Side-chain replacements in a nanobody modelled against a HicA family toxin

A glutamate near the C-terminus places a negative charge on a helix that also carries small alanines and a nonpolar leucine. This helix belongs to the target, a gammaproteobacterial HicA family toxin of a type II toxin-antitoxin system. All structures here are computed rather than measured, as is every gain, loss or tie in binding.

Target sequence: MSKQFSQFSYPLIKRVLVEKLGFKMVEVPGSHYVFTHQDSNTLFPLPILPHQKNIALMNYRTIYNILDKRGIISKNAFQALLTEELKTILTKR

Starting nanobody: QVQLVESGGGLVQVGGSLRLSCVVSGSISFNYVIGWYRQAPGKRREMVADISAEGSTGYAGSVKGRFTISRDNAKKTSYLQMNNVKPEDTGVYYCRLIPSRAYWGQGTQVTVSS

A model of the two together, with the target as the first chain:
């Protein structure tokens, strides 16, 4: 069974969560990251992921399902934010 | 400077319809997602619907099939058409630019009466 990856890197996801959606990120050393969003009382962990790889599709889906379920942003809008941020990075090269 | 002004709220009977407007003013790119959120008394603010600059929409499960979000980029305006309203739709409705730094409007009250 092949593992599938999204088109979005971990640094991009982290940047959008923190800088655009107002999450705070804390690293639990040697274990995982904890993302918190105070306005919605949302907290979720993410494993420490390689910086240079795109996030696995299952992890990406987990993130957007939490965001949608907690009423932070819809799945489609989250993807639009990521796509726009990726375009901005690529255009500046 | 960016300002968002919601309008169109009011009293509506269960099963009725209401259309909310959000007008964005100021020097801002039109590449932002526009979102509608609501807050009932004693509850946290939650997403109702959002729409990307390209028109891709998202809805909370509780409003799918009843609410429709749209936008008019020329007028810098988003609309939320609320149909078949229910008592749980009562609350203050806000629009927001995403990913702007939490710019919110003043809110417009929607009250659903039985």
């Amino acid at each position: 069974m092949s593992k599938q990856f999204s088109q979005f890197s971990y640094p991009l996801i982290k940047r959008v969560l923190v800088e655009k959606l107002g999450f705070k990120m804390v690293e639990v050393p040697g274990s995982h990251y904890v993302f918190t969003h105070q306005d919605s009382n949302t907290l979720f962990p993410l494993p420490i992921l390689p910086h240079q790889k795109n996030i696995a599709l299952m992890n990406y889906r987990t993130i957007y399902n939490i965001l949608d379920k907690r009423g932070i942003i819809s799945k489609n809008a989250f993807q639009a934010l990521l796509t726009e941020e990726l375009k901005t990075i690529l255009t500046k090269r | 400077q960016v300002q968002l002004v919601e309008s169109g709220g009011g009293l509506v009977q269960v099963g009725g319809s209401l259309r909310l407007s959000c007008v964005v003013s100021g020097s801002i790119s039109f590449n932002y997602v526009i979102g509608w959120y609501r807050q009932a008394p004693g509850k946290r603010r939650e997403m109702v619907a959002d729409i990307s600059a390209e028109g891709s929409t998202g809805y909370a499960g509780s409003v799918k099939g009843r609410f429709t979000i749209s936008r008019d980029n020329a007028k810098k305006t988003s609309y939320l058409q609320m149909n078949n309203v229910k008592p749980e739709d009562t609350g203050v409705y806000y629009c927001r630019l995403i990913p702007s730094r939490a710019y919110w409007g003043q809110g417009t009250q929607v009250t659903v009466s039985s």

Numbering runs sequentially along each chain, without an antibody scheme. Each mutant is made from and compared with the parent, the best design so far. The starting nanobody has no reliably modelled position on the target.

(1) With phenylalanine in place of Arg96 in CDR3, the mutant is predicted to underperform the parent. An aromatic ring replaces a charged hydrogen-bond donor, but neither design docks convincingly, so contacts cannot explain the decline.

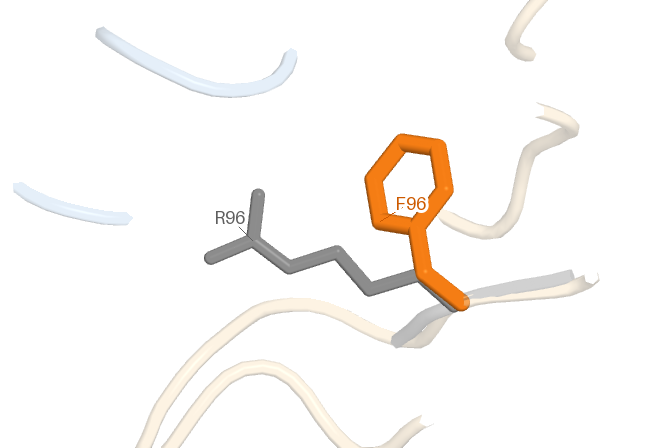
Phenylalanine in place of Arg96, with the old binder overlaid on the new pose and no target residue near enough to draw; close-ups show old side chains gray, new ones orange and target residues blue. These views use one predicted model apiece and draw its polar contacts as dashes; the discussion ignores those that don't recur across predictions.

(2) The variant with glutamate in place of Asp50 in CDR2 probably binds worse, according to the model. The charge is kept on a longer side chain, and the binder's placement remains uncertain.

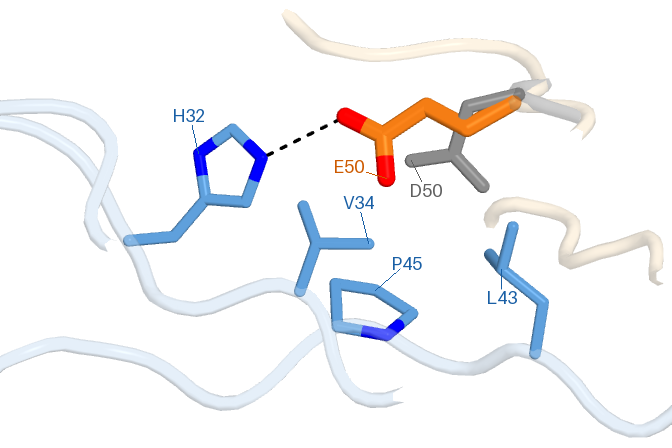
Glutamate in place of Asp50, old binder overlaid, with target His32, Val34, Leu43 and Pro45.

(3) With tryptophan in place of Gly58 in CDR2 and serine in place of Ile98 in CDR3, predicted binding strength seems lower than the parent's. One loop gains bulk and the other loses nonpolar surface, but there is no dependable pose to show which matters.

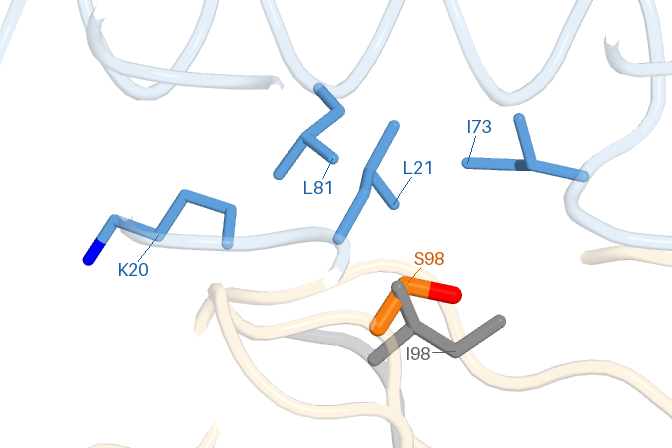
Serine in place of Ile98, with target Lys20, Leu21, Ile73 and Leu81.

(4) Tyrosine in place of Thr57, together with threonine in place of Gly58, is predicted to harm binding. Enlarging these CDR2 neighbours leaves the pose unresolved and the cause unknown.

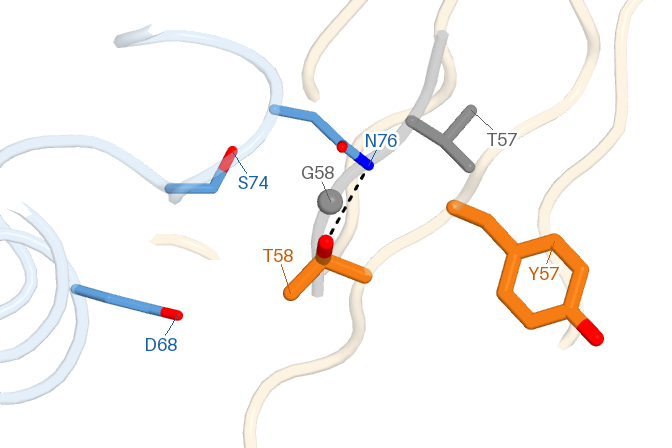
Tyrosine in place of Thr57 and threonine in place of Gly58, with target Asp68, Ser74 and Asn76.

(5) Incorporating threonine in place of Ser52 in CDR2 and glycine in place of Ser100 in CDR3 is expected to boost affinity. A defined pose emerges, with Thr52 resting against target Ala77 and Ala80 and Gly100 grazing target Lys20. Threonine's extra methyl group may suit the alanines, and glycine may free the loop, but their effects cannot be separated. This mutant becomes the parent.

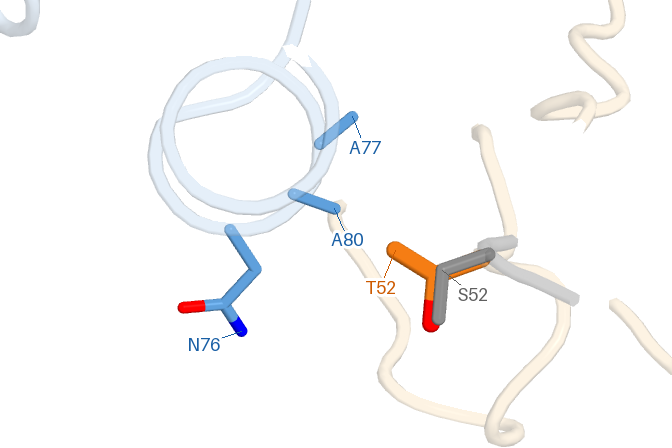
Threonine in place of Ser52, with target Asn76, Ala77 and Ala80.

(6) With glutamine in place of Thr52 and lysine in place of Ser56, predicted binding falls far below the parent's. Thr52 lay against the target's alanines and Ser56 brushed its Asn76, whereas the mutant has no credible pose. The longer polar side chains may not fit so close to the helix.

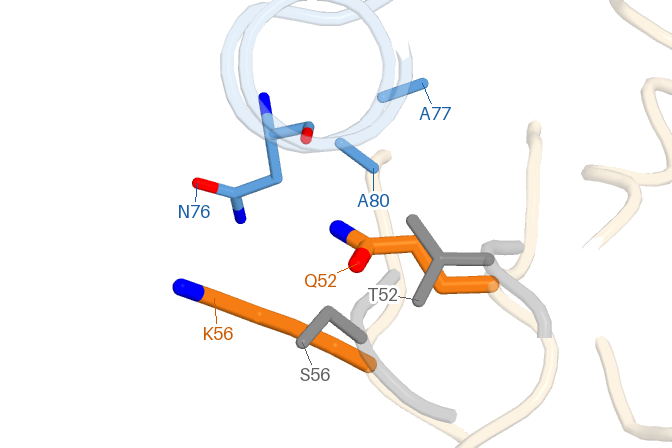
Glutamine in place of Thr52 and lysine in place of Ser56, with target Asn76, Ala77 and Ala80.

(7) The variant with leucine in place of Pro99 in CDR3 is predicted to bind better. Proline leaned on target Lys20, yet leucine makes no lasting contact. The gains lie elsewhere: binder Tyr37 packs against target Ile72, binder Asp50 meets target Ala77, and binder Arg96 hydrogen-bonds to the Ile72 backbone. Removing proline's backbone constraint may let the binder settle differently. Leu99 is carried forward.

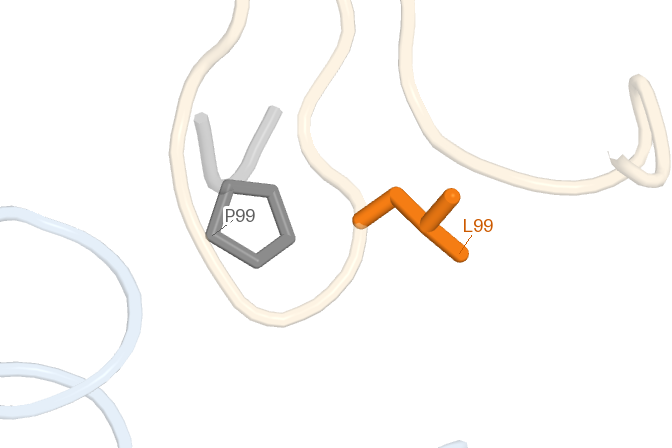
Leucine in place of Pro99, old binder overlaid, with no target residue near enough to draw.

(8) With asparagine in place of Phe30 in CDR1 and leucine in place of Glu54 in CDR2, computed binding strength seems higher. Position 30 has no persistent contact either way. Nor did Glu54, but Leu54 lies against target Glu84, so relief of charge repulsion is a plausible, though unisolated, cause. The pose shifts, bringing binder Val33 and Met47 onto target Ile73. Binder Tyr37 leaves target Ile72 to hydrogen-bond with the Gly71 backbone, and binder Arg44 leaves target Ser40. Both replacements are kept.

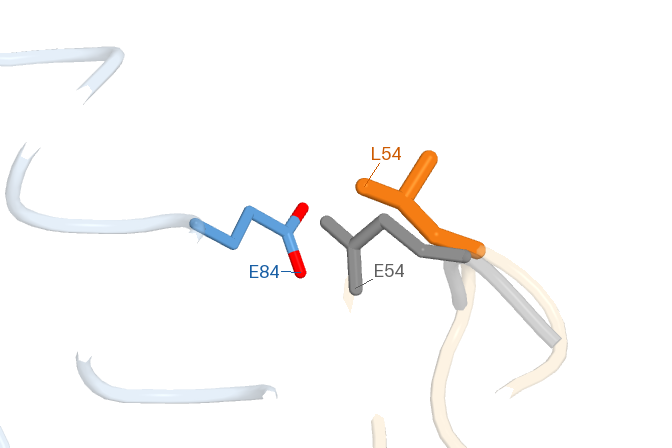
Leucine in place of Glu54, old binder overlaid, with target Glu84.

(9) Glycine in place of Ser56 is predicted to benefit binding. Serine only skimmed target Ala80, while glycine lightly touches Ala77, Ala80 and Glu84, and binder Thr52 gains packing against target Leu81. Losing the side chain probably lets CDR2 sit closer to the helix. This mutant becomes the parent.

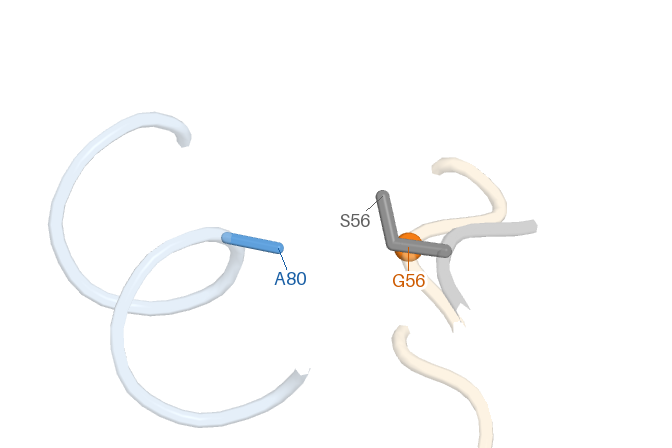
Glycine in place of Ser56, with target Ala80.

(10) Incorporating proline in place of Ala53 and alanine in place of Thr57 is expected to leave affinity about unchanged. Both positions are peripheral: position 53 adds a faint contact with target Leu81 to one with Glu84, and position 57 loses Ala77 but still brushes Asn76. The backbone of binder Leu54 gains a hydrogen bond to Glu84, perhaps offsetting the one lost between binder Gly100 and target Lys20. The parent is retained.

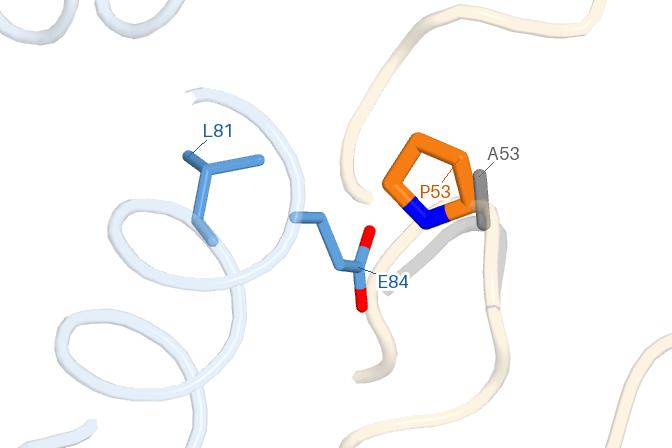
Proline in place of Ala53, with target Leu81 and Glu84.

(11) With serine in place of Gly58 and methionine in place of Leu99, the mutant is predicted to underperform the parent by a wide margin. Gly58 lay just within reach of target Ser74 and Asn76, and Leu99 of Glu19 and Lys20; now the pose is undefined. Every mutant that gives position 58 a side chain fares worse, suggesting limited room, although each carries a second replacement.

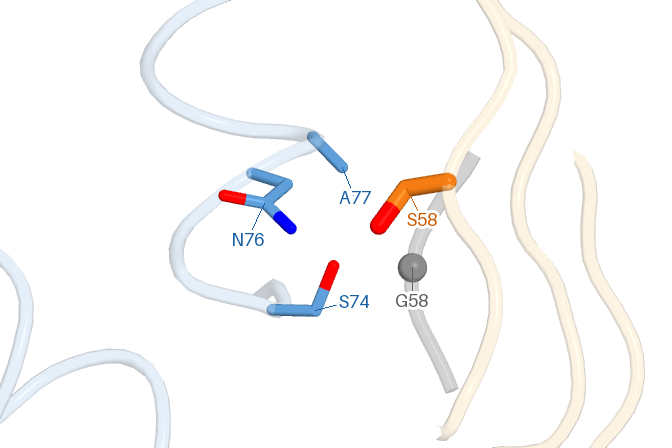
Serine in place of Gly58, with target Ser74, Asn76 and Ala77.

(12) The variant with lysine in place of Thr52 is predicted to bind far worse. Threonine packed against target Ala77 and Leu81 while hydrogen-bonding to Glu84, and with lysine no reliable pose remains. Although its charge complements Glu84, lysine is probably too long for this spot.

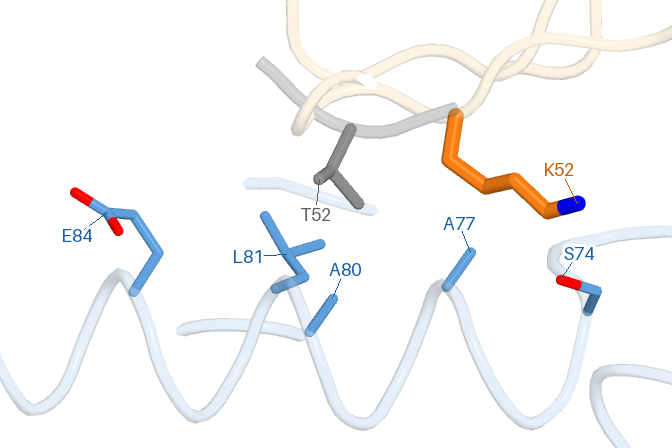
Lysine in place of Thr52, with target Ser74, Ala77, Ala80, Leu81 and Glu84.

(13) With threonine in place of Arg96 and tryptophan in place of Leu99, modelled binding strength seems lower. Threonine loses arginine's hydrogen bond to the target's Ile72 backbone, and tryptophan only grazes Lys20, where leucine also reached Glu19. Binder Thr52 adds packing against target Ala80. The lost hydrogen bond is a plausible cause, but tryptophan may contribute.

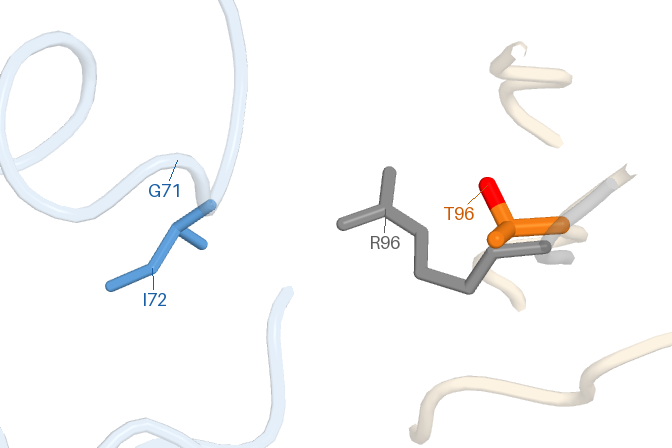
Threonine in place of Arg96, with target Gly71 and Ile72.

(14) Alanine in place of Thr57, now alone, is predicted to be of little consequence for binding. A marginal contact with target Ala77 disappears, one with Asn76 persists, and binder Thr52 gains Ala80. Read alongside mutant 10, this suggests that proline at position 53 is also roughly neutral. The parent stays.

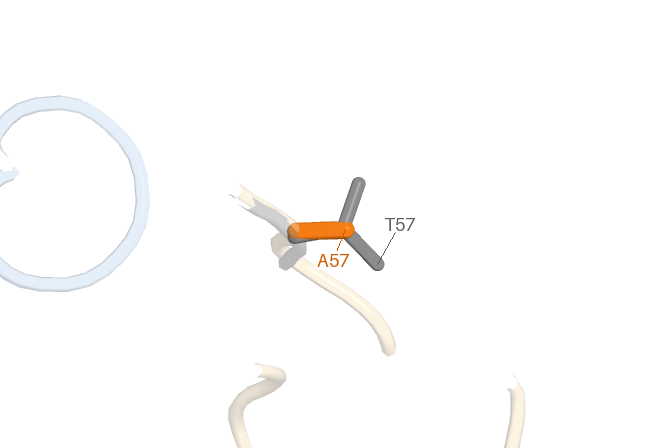
Alanine in place of Thr57, with no target residue near enough to draw.

(15) Incorporating asparagine in place of Thr52 is expected to reduce affinity. Threonine's contacts with target Ala77, Leu81 and Glu84 give way to packing against Ala80 and a hydrogen bond to the Asn76 backbone. In the shifted pose, binder Asn31 bonds to Glu84, and binder Tyr37 switches from the Gly71 backbone to that of Ile72. Binder Val33 moves to target Ala77, and both it and Met47 lose target Ile73. The new polar contacts apparently fail to repay the lost nonpolar packing.

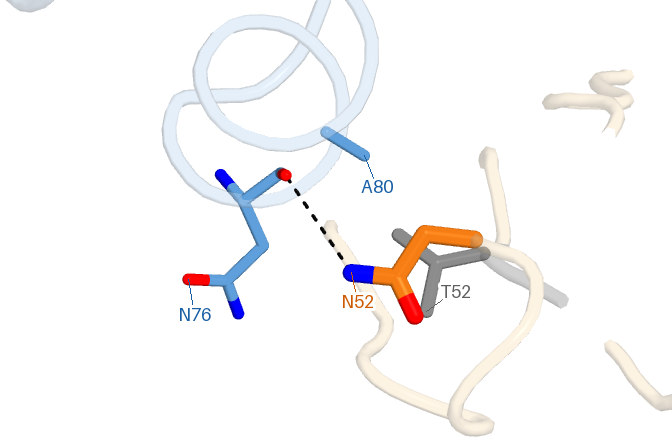
Asparagine in place of Thr52, old binder overlaid, with target Asn76 and Ala80.

(16) With serine in place of Ala102 in CDR3, the mutant is predicted to roughly match the parent. Alanine's slight contact with target Asp39 disappears, and binder Arg96 gains a hydrogen bond to the target's Gly71 backbone. Position 102 seems peripheral, and the replacement is not kept.

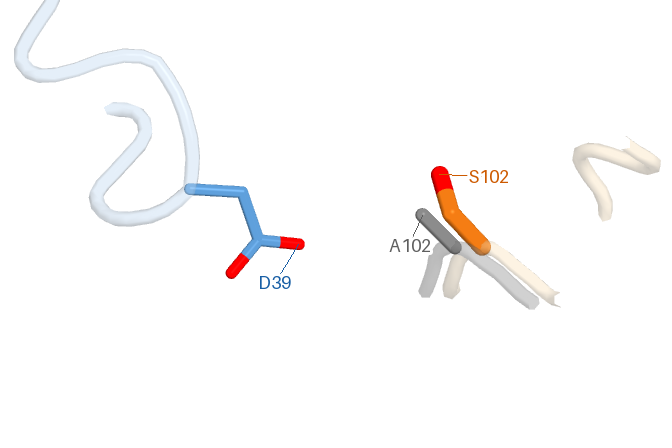
Serine in place of Ala102, with target Asp39.

(17) The variant with serine in place of both Ala53 and Arg96 probably binds worse, by computation. Position 53 still brushes target Glu84, but Ser96 loses the hydrogen bond to the Ile72 backbone. Binder Gly100 also loses its bond to target Lys20, while binder Ala102 gains packing and a backbone hydrogen bond with target Asp39. As in mutant 13, arginine's reach appears to be missed, though its removal is not isolated.

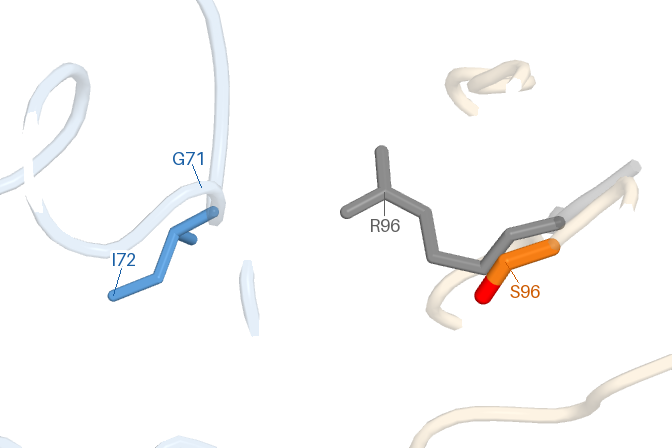
Serine in place of Arg96, with target Gly71 and Ile72.

The best design overall is mutant 9, which carries Asn30, Thr52, Leu54, Gly56, Leu99 and Gly100. It has a confidently modelled interface and is predicted to bind far better than the starting nanobody.

Final nanobody: QVQLVESGGGLVQVGGSLRLSCVVSGSISNNYVIGWYRQAPGKRREMVADITALGGTGYAGSVKGRFTISRDNAKKTSYLQMNNVKPEDTGVYYCRLILGRAYWGQGTQVTVSS

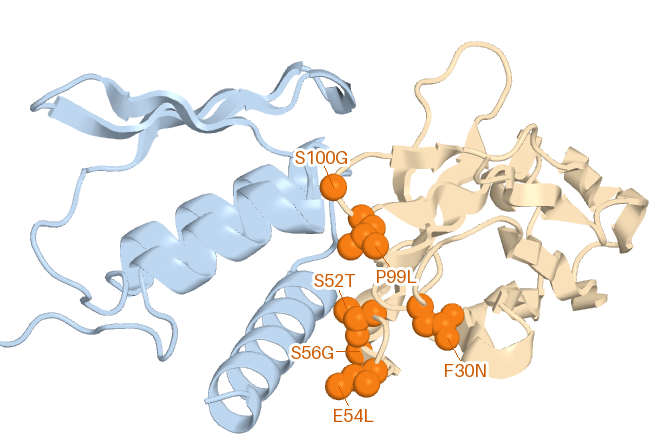
The final complex, with the target pale blue, the binder pale orange and side chains that differ from the start as orange spheres.

Against the target's helix from Ala77 to Glu84, the predictions favor a compact CDR2. Threonine at binder position 52 combines nonpolar packing with a hydrogen bond to Glu84, supported by leucine at 54 and glycines at 56 and 58.

Along the target's loop from Gly71 to Ser74, they favor nonpolar packing flanked by hydrogen bonds. Binder Val33 and Met47 cover Ile73, Tyr37 and the long Arg96 reach the backbone, and Asp50 bonds to Ser74. At the target's Glu19 to Leu21, binder Ile98 packs against the leucine, Asn31 bonds to Lys20, and Gly100 pairs backbone to backbone. Several of these residues are never varied alone, so their roles are inferred from the modelled contacts.

Binder positions 53, 57 and 102 tolerate the small replacements tried. The predictions argue against lysine or asparagine at 52, proline at 99 and loss of Arg96. With less certainty, they also disfavor glutamine at 52, an acid at 54 and any side chain at 58.